# Side-chain swaps in a minibinder against a Leuconostoc GHKL domain

The target is a GHKL domain-containing protein from Leuconostoc mesenteroides.

Target sequence: MRSIYEDGLKNSPNVLNHGNHTLGSLTKIDIPAIKSILSNKIILALEKGIHIEFEIEQKWSTCHVDVFDYIRMLGILLDNAIEASEACSMAFINIAFITDNIKQEHRLIIENSTNQEFINIGHIFQDGVTSKGANRGIGLSNMQHILSNYEQAHIETEYSNYRFRQTLITQG

Starting minibinder: SLLKDLKKWREFAEKIKAAKGKDKEKLVAFALEIVKDVKDIDELEAVLLEAYGMFSSEMDDALQDFFIEVYKAVVKKRKQ

Predicted complex (target, then binder):
């Protein structure tokens, strides 16, 4: 399986990468709030039998947006990945934290398996698409509401061959 | 203190999830008084956000609303 970290570097051609493509550790996340939500969601995914890959090369010590908004968006992305991959017989989630020091850019890539043959990317951000119904602030449409507060933040969504990928991009 | 005791945080989170009406309002009011009287707002913010992450898999509307309301109070206190 190709590393999503390598794919992410394709969009940041001058990212200073020290050539290490091994699974990084959560200790490189030096923001306690982000480490906390990652740990919680990774444990949940593992309990559900989902295969997890986690990659980070550079220490993340700063956040380009409000940290509360960031962990809310991270939670939404991870919940959606867990829900979609849980339905698959070969469930996986790949997580990558990528830093581009030249652009002052952080890329969070979350890629999950899905059993859906087709995904209408424009539709998944609509209200009422979330499976959680009564829970406002949960679902991809709520993430778009959070993002609307930031000119320096956006999300890129890709689907190919039963793999769904979302990349949260924030700039300093 | 309450900020350092994870068992007390879990107990409080369970109370928020179970609380309805005036009981929920009392729990929110209790948290807002802590924000008002806190000596180190940065430490309170850090602990609050870490707790959000710890309870993220148990999050329902009530607990989500609680964190949003308390965080708004933290932001307002910081501006004072």
């Amino acid at each position: 399986m190709r590393s999503i970290y390598e794919d992410g570097l394709k969009n940041s051609p001058n990212v200073l990468n020290h050539g290490n493509h091994t699974l990084g550790s959560l200790t490189k996340i030096d923001i306690p709030a982000i480490k906390s939500i990652l740990s919680n969601k990774i444990i949940l995914a593992l309990e559900k039998g989902i295969h997890i890959e986690f990659e980070i090369e550079q220490k993340w010590s700063t956040c380009h947006v409000d940290v509360f908004d960031y962990i809310r968006m991270l939670g939404i992305l991870l919940d959606n990945a867990i829900e979609a991959s849980e339905a698959c017989s070969m469930a996986f989630i790949n997580i990558a934290f990528i830093t581009d020091n030249i652009k002052q850019e952080h890329r969070l890539i979350i890629e999950n398996s899905t059993n859906q043959e087709f995904i209408n990317i424009g539709h998944i951000f609509q209200d009422g698409v979330t499976s959680k119904g009564a829970n406002r602030g949960i679902g991809l449409s709520n993430m778009q509401h959070i993002l609307s507060n930031y000119e320096q933040a956006h999300i890129e969504t890709e689907y190919s061959n039963y793999r769904f990928r979302q990349t949260l991009i924030t700039q300093g | 203190s309450l900020l350092k005791d994870l068992k007390k945080w879990r107990e409080f989170a369970e109370k928020i999830k179970a609380a309805k009406g005036k009981d929920k309002e009392k729990l929110v009011a209790f948290a807002l008084e802590i924000v008002k009287d806190v000596k180190d707002i940065d430490e309170l913010e850090a602990v609050l956000l870490e707790a959000y992450g710890m309870f993220s898999s148990e999050m329902d509307d009530a607990l989500q609303d609680f964190f949003i309301e308390v965080y708004k109070a933290v932001v307002k206190k910081r501006k004072q």

All structures and outcomes here were predicted by a structural model, and none was measured.

## 1. Y52L + M54L

Y52L + M54L ranked far worse than the starting design, which remained the reference. In binder helix 3, Tyr52 had packed against target Phe68, Ile71 and Arg72, while the Met54 backbone hydrogen-bonded to target Ser36 and Asn40. The variant could not be placed reliably. Leucine may cover that patch less well than a ring, but the two swaps cannot be separated.

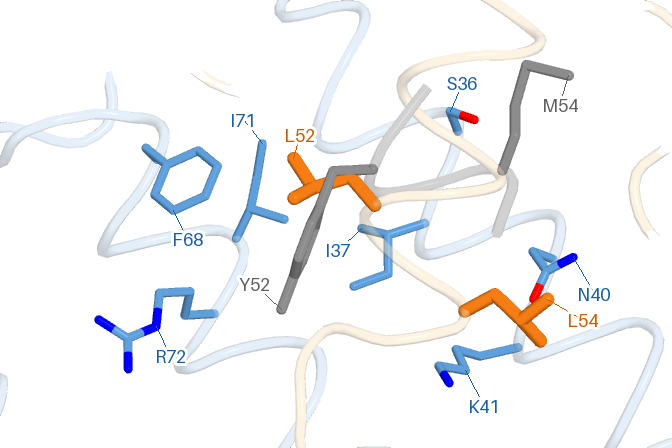
Y52L + M54L near target Ser36, Asn40, Phe68, Ile71 and Arg72, with old side chains gray, new ones orange and target residues blue. In every panel, a dashed line is a polar contact in that particular model; the text goes by what most predictions agree on, which may be fewer bonds.

## 2. S57D + D65E

With S57D + D65E, computed binding went down sharply. Binder Ser57 had hydrogen-bonded to target Asn40, whereas Asp65 in helix 4 had no regular partner. No dependable complex emerged. Aspartate lacks serine's hydroxyl donor, which may have mattered, though Glu65 could also have contributed.

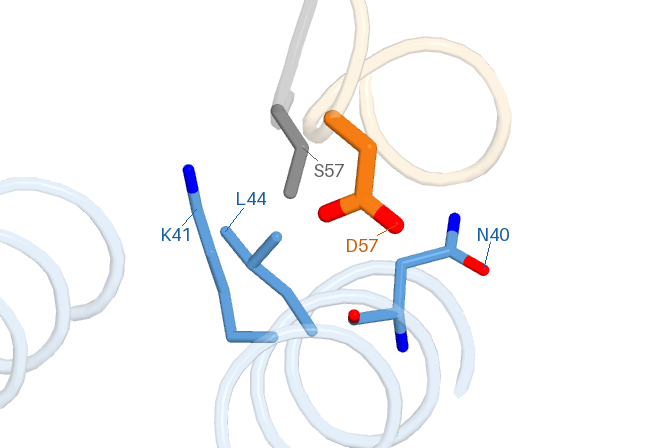
S57D beside target Asn40, Lys41 and Leu44.

## 3. L63D

L63D was predicted to be very damaging. Neither side chain at this helix 4 position held a contact with the target, yet the binder shifted. Its Gly53 gained a backbone hydrogen bond to target Lys41, while its Leu49 and Tyr52 lost target Phe68 and Arg72, respectively. The charge may have disturbed the binder's own packing.

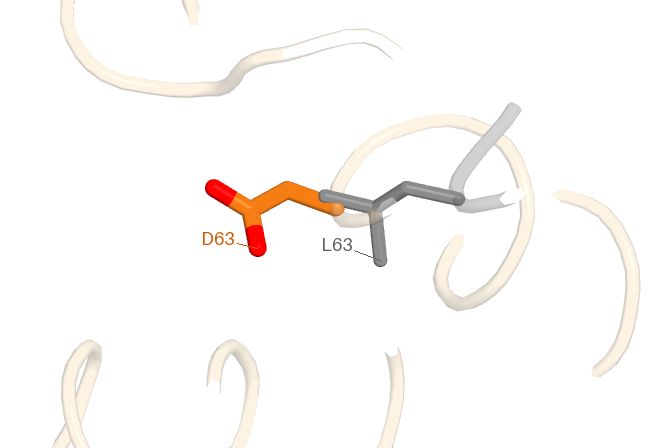
L63D, with the old binder laid onto the new pose and no target residue close enough to draw.

## 4. L49Y + D65A

L49Y + D65A scored far below the reference. Binder Leu49, in helix 3, had rested against target Val67, Phe68 and Ile71; Asp65 had no lasting contact. The variant's position was uncertain. Tyrosine may be too bulky for that hydrophobic spot, although it was not tested alone.

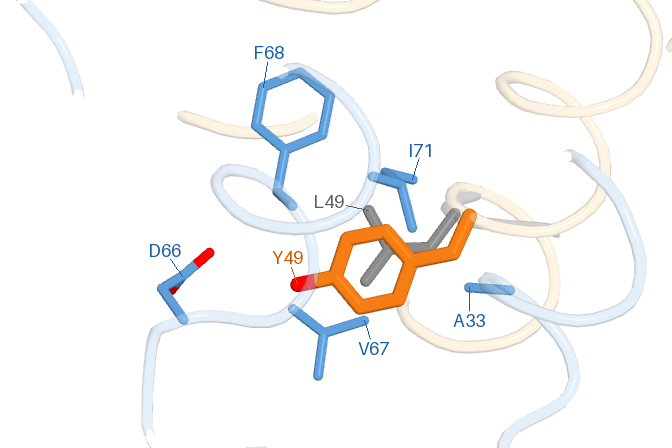
L49Y laid onto the earlier design's pose, near target Ala33, Val67, Phe68 and Ile71.

## 5. F67R + Y71H

The helix 4 pair F67R + Y71H ranked far worse. Binder Phe67 had only grazed target Phe68, while Tyr71 lay against that ring and hydrogen-bonded to target Asp66. The model found no convincing arrangement for the variant. Added polarity beside an aromatic ring is a plausible cause, as is disruption of the binder's core.

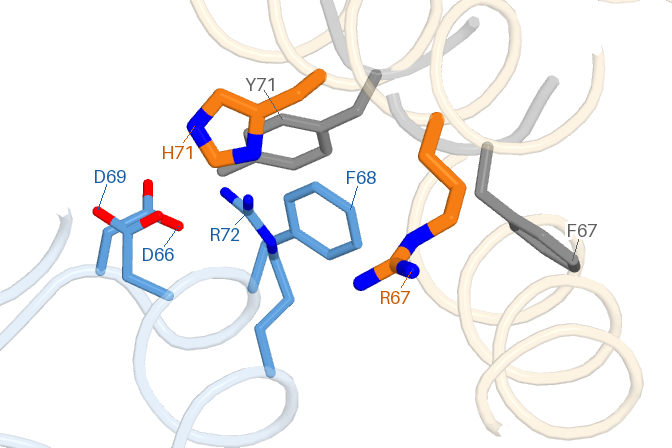
F67R + Y71H laid onto the earlier design's pose, near target Asp66, Phe68, Asp69 and Arg72.

## 6. G53A + S56N

Computed binding went up with G53A + S56N, and this variant became the reference. In helix 3, Gly53 had scarcely reached the target, but Ala53 packed against target Ala33, Ser36 and Ile37. Ser56 had hydrogen-bonded to target Asn40 and, through backbone, Lys41. Asn56 kept the packing on target Ile37 and both packed against and hydrogen-bonded to Lys41.

Binder Glu50 and Ser57 also gained hydrogen bonds, to target Ser36 and Lys41 respectively. Alanine may fill a small gap and steady the helix, while asparagine offers lysine an acceptor; either could account for the gain.

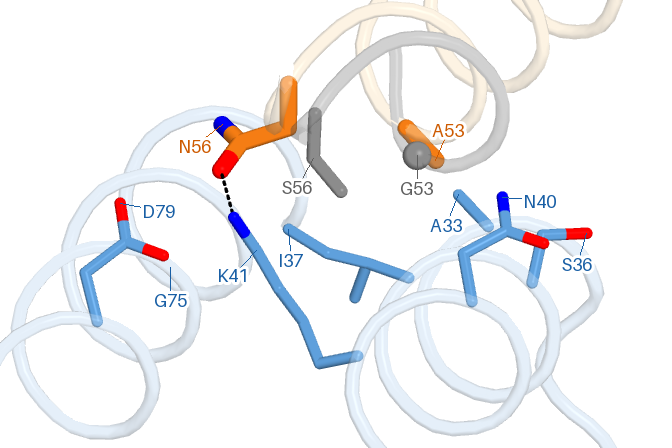
G53A + S56N beside target Ala33, Ser36, Ile37, Asn40 and Lys41.

## 7. V38I

V38I scored below the reference. This binder loop position stayed clear of the target with either side chain, and the Met54 backbone gained a hydrogen bond to target Asn40. The contacts did not explain the decline.

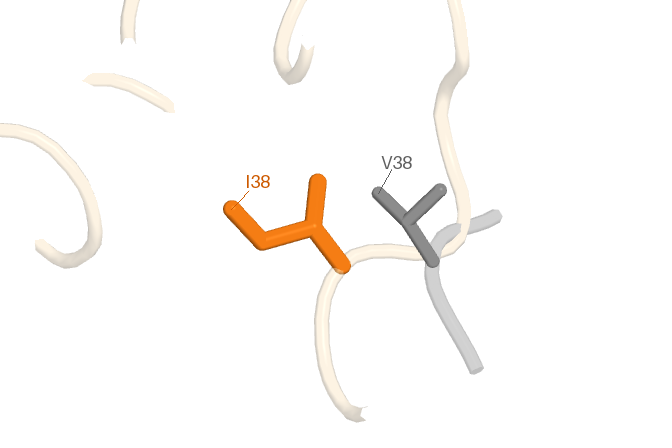
V38I, with the old binder laid onto the new pose and no target residue close enough to draw.

## 8. L49G

L49G was predicted to be very harmful. Binder Leu49 had packed against target Val67 and Phe68, and the glycine variant had no trustworthy placement. This particular reference may have depended on that hydrophobic contact.

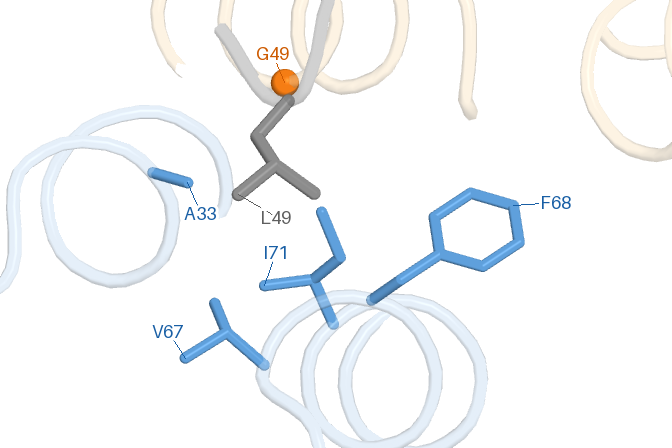
L49G laid onto the earlier design's pose, near target Ala33, Val67, Phe68 and Ile71.

## 9. E50L + I68V

Computed binding dropped steeply with E50L + I68V. Binder Glu50 had hydrogen-bonded to target Ser36, and Ile68 in helix 4 had packed against target Phe68 and Arg72. The complex could not be modelled with confidence. Leucine cannot make that side-chain bond and valine has less reach, so either swap might be responsible.

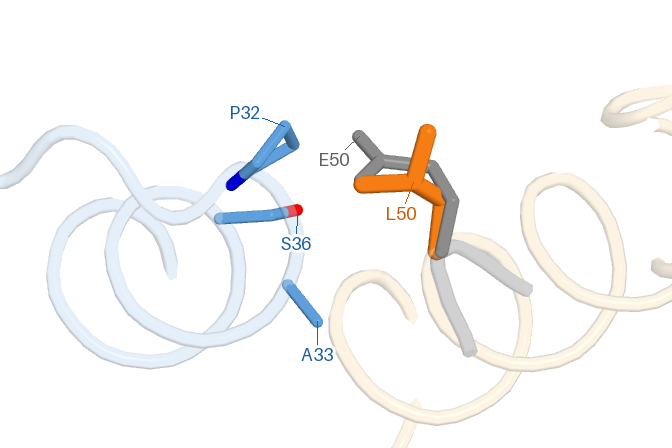
E50L beside target Pro32, Ala33 and Ser36.

## 10. D60N + Y71I

D60N + Y71I ranked better and became the reference. Binder loop position 60 had no steady contact before or after. Binder Ile71 gave up the tyrosine's contacts with target Asp66 but still packed on Phe68, suggesting that a nonpolar surface was enough there.

Elsewhere, binder Glu45 reached target Phe68, Leu49 reached target Ile71, and Asp61 gained a backbone hydrogen bond to target Arg72. Binder Tyr52 lost target Phe68 and Arg72, and Asn56 lost target Ile37. Neither swap can be credited alone.

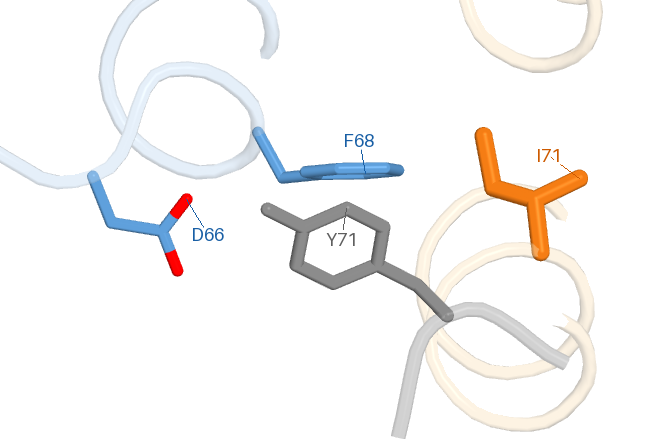
Y71I beside target Asp66 and Phe68.

## 11. N56A + I71R

N56A + I71R was predicted to be highly damaging. Binder Ala56 exchanged the asparagine's hydrogen bond to target Lys41 for a backbone one and packed on target Ile37. Arg71 kept contact with target Phe68 and formed a salt bridge with Asp66.

The binder shifted, however: its Glu45 left target Phe68 and approached the like-charged Asp66, and its Leu49 lost target Ile71. The salt bridge apparently did not compensate for these changes.

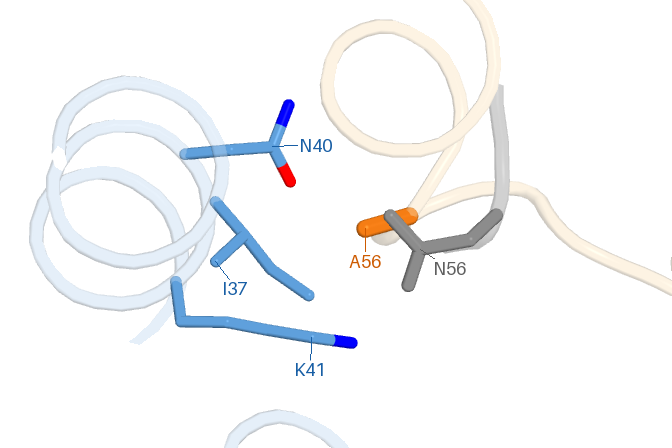
N56A beside target Ile37, Asn40 and Lys41.

## 12. A62P

A62P was predicted to be harmless, ranking about level with the reference, and was not kept. Neither residue engaged the target consistently. Proline often fits near the start of a helix, which may explain its tolerance early in binder helix 4.

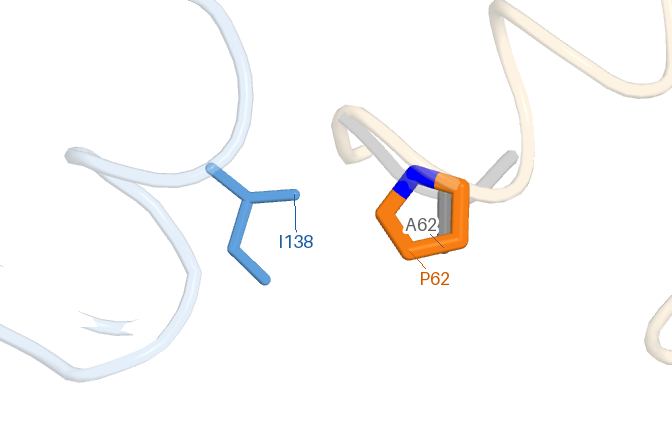
A62P near target Ile138.

## 13. L49G

L49G, now made in the reference carrying D60N + Y71I, ranked better and was carried forward. Binder Leu49 had packed against target Ala33, Val67, Phe68 and Ile71, whereas Gly49 only brushed this patch. Its neighbours gained contacts: binder Ala46 with target Pro32, and Leu48 with target Phe68. Binder Glu50 traded its hydrogen bond to target Ser36 for packing.

Removing the side chain may have let helix 3 settle closer. Since only D60N + Y71I distinguished this variant from variant 8, the effect of glycine depended on one or both of those swaps.

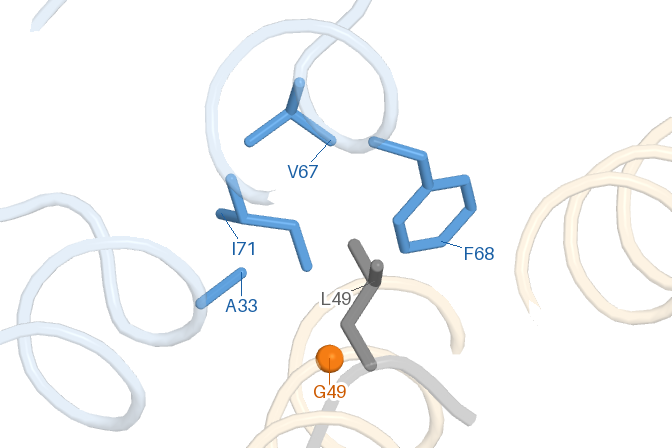
L49G beside target Ala33, Val67, Phe68 and Ile71.

## 14. I68E

I68E scored far below the reference. Binder Ile68 had packed against target Phe68, Ile71 and Arg72. Glu68 kept only Phe68 and sat near the like-charged target Asp69. The binder moved, its Asp42 and Glu45 meeting target Pro32 while its Glu45 and Leu48 lost Phe68. Repulsion and reduced hydrophobic packing probably both contributed.

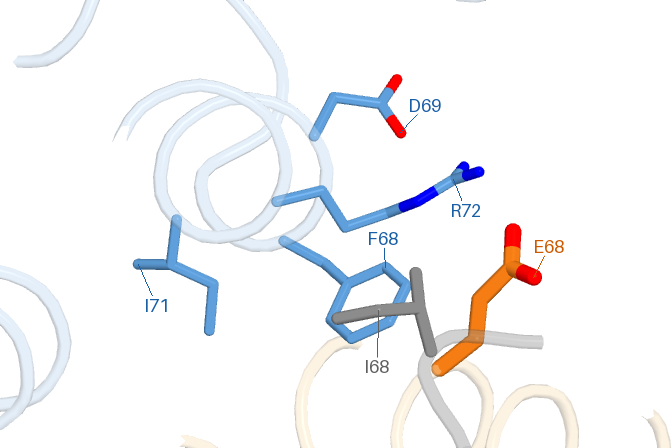
I68E beside target Phe68, Asp69, Ile71 and Arg72.

## 15. E45R + L48K

E45R + L48K sent computed binding far down. Both original helix 3 residues had packed against target Phe68, and the variant had no reliable placement. Two positive side chains may fit poorly around that ring, though their separate effects are unknown.

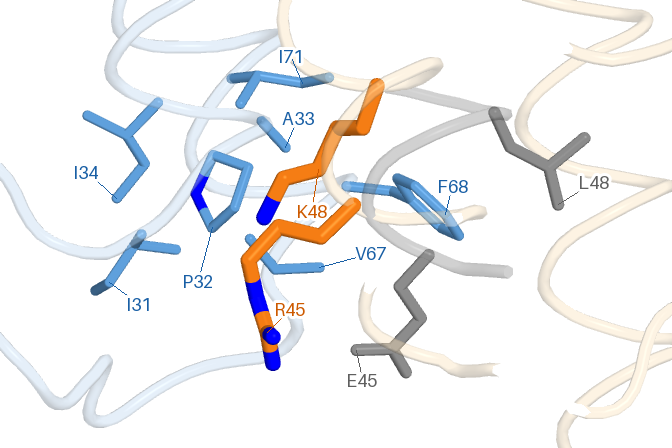
E45R + L48K laid onto the earlier design's pose, near target Pro32, Ala33, Val67, Phe68 and Ile71.

## The final design and what the target wants

Variant 13 was the best overall, combining L49G + G53A + S56N + D60N + Y71I. It ranked far better than the start and had a confidently predicted interface.

Final sequence: SLLKDLKKWREFAEKIKAAKGKDKEKLVAFALEIVKDVKDIDELEAVLGEAYAMFNSEMNDALQDFFIEVIKAVVKKRKQ

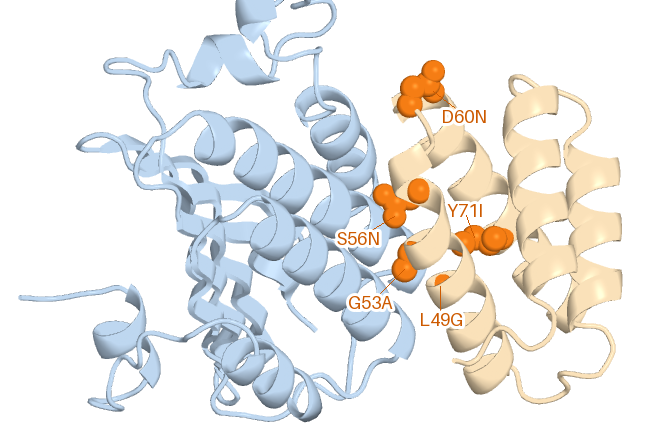
The whole final complex, with the target pale blue, the binder pale orange and side chains that differ from the start as orange spheres.

The predictions favored a largely hydrophobic surround for target Phe68, supplied by binder Leu48, Ile68, Ile71 and Val75, with Glu45 and Lys72 also packing there. Along helix 3, they favored small Ala53 against target Ser36 and Ile37, aromatic Tyr52 against target Ile37 and Ile71, and polar Asn56 toward target Lys41. Glycine at binder position 49 was advantageous only with D60N + Y71I present.

Polar partners completed the modelled interface. Binder Asp61 and Asp65 formed salt bridges with target Arg72, Gln64 hydrogen-bonded to it, and binder Lys72 paired with target Asp69. None of these pairings was tested in isolation.

The predictions argued against an acid at binder position 68 or at position 63, even though the latter lay off the interface. From paired swaps, they also cautioned against bulk at 49, aspartate at 57 and new positive charges around target Phe68.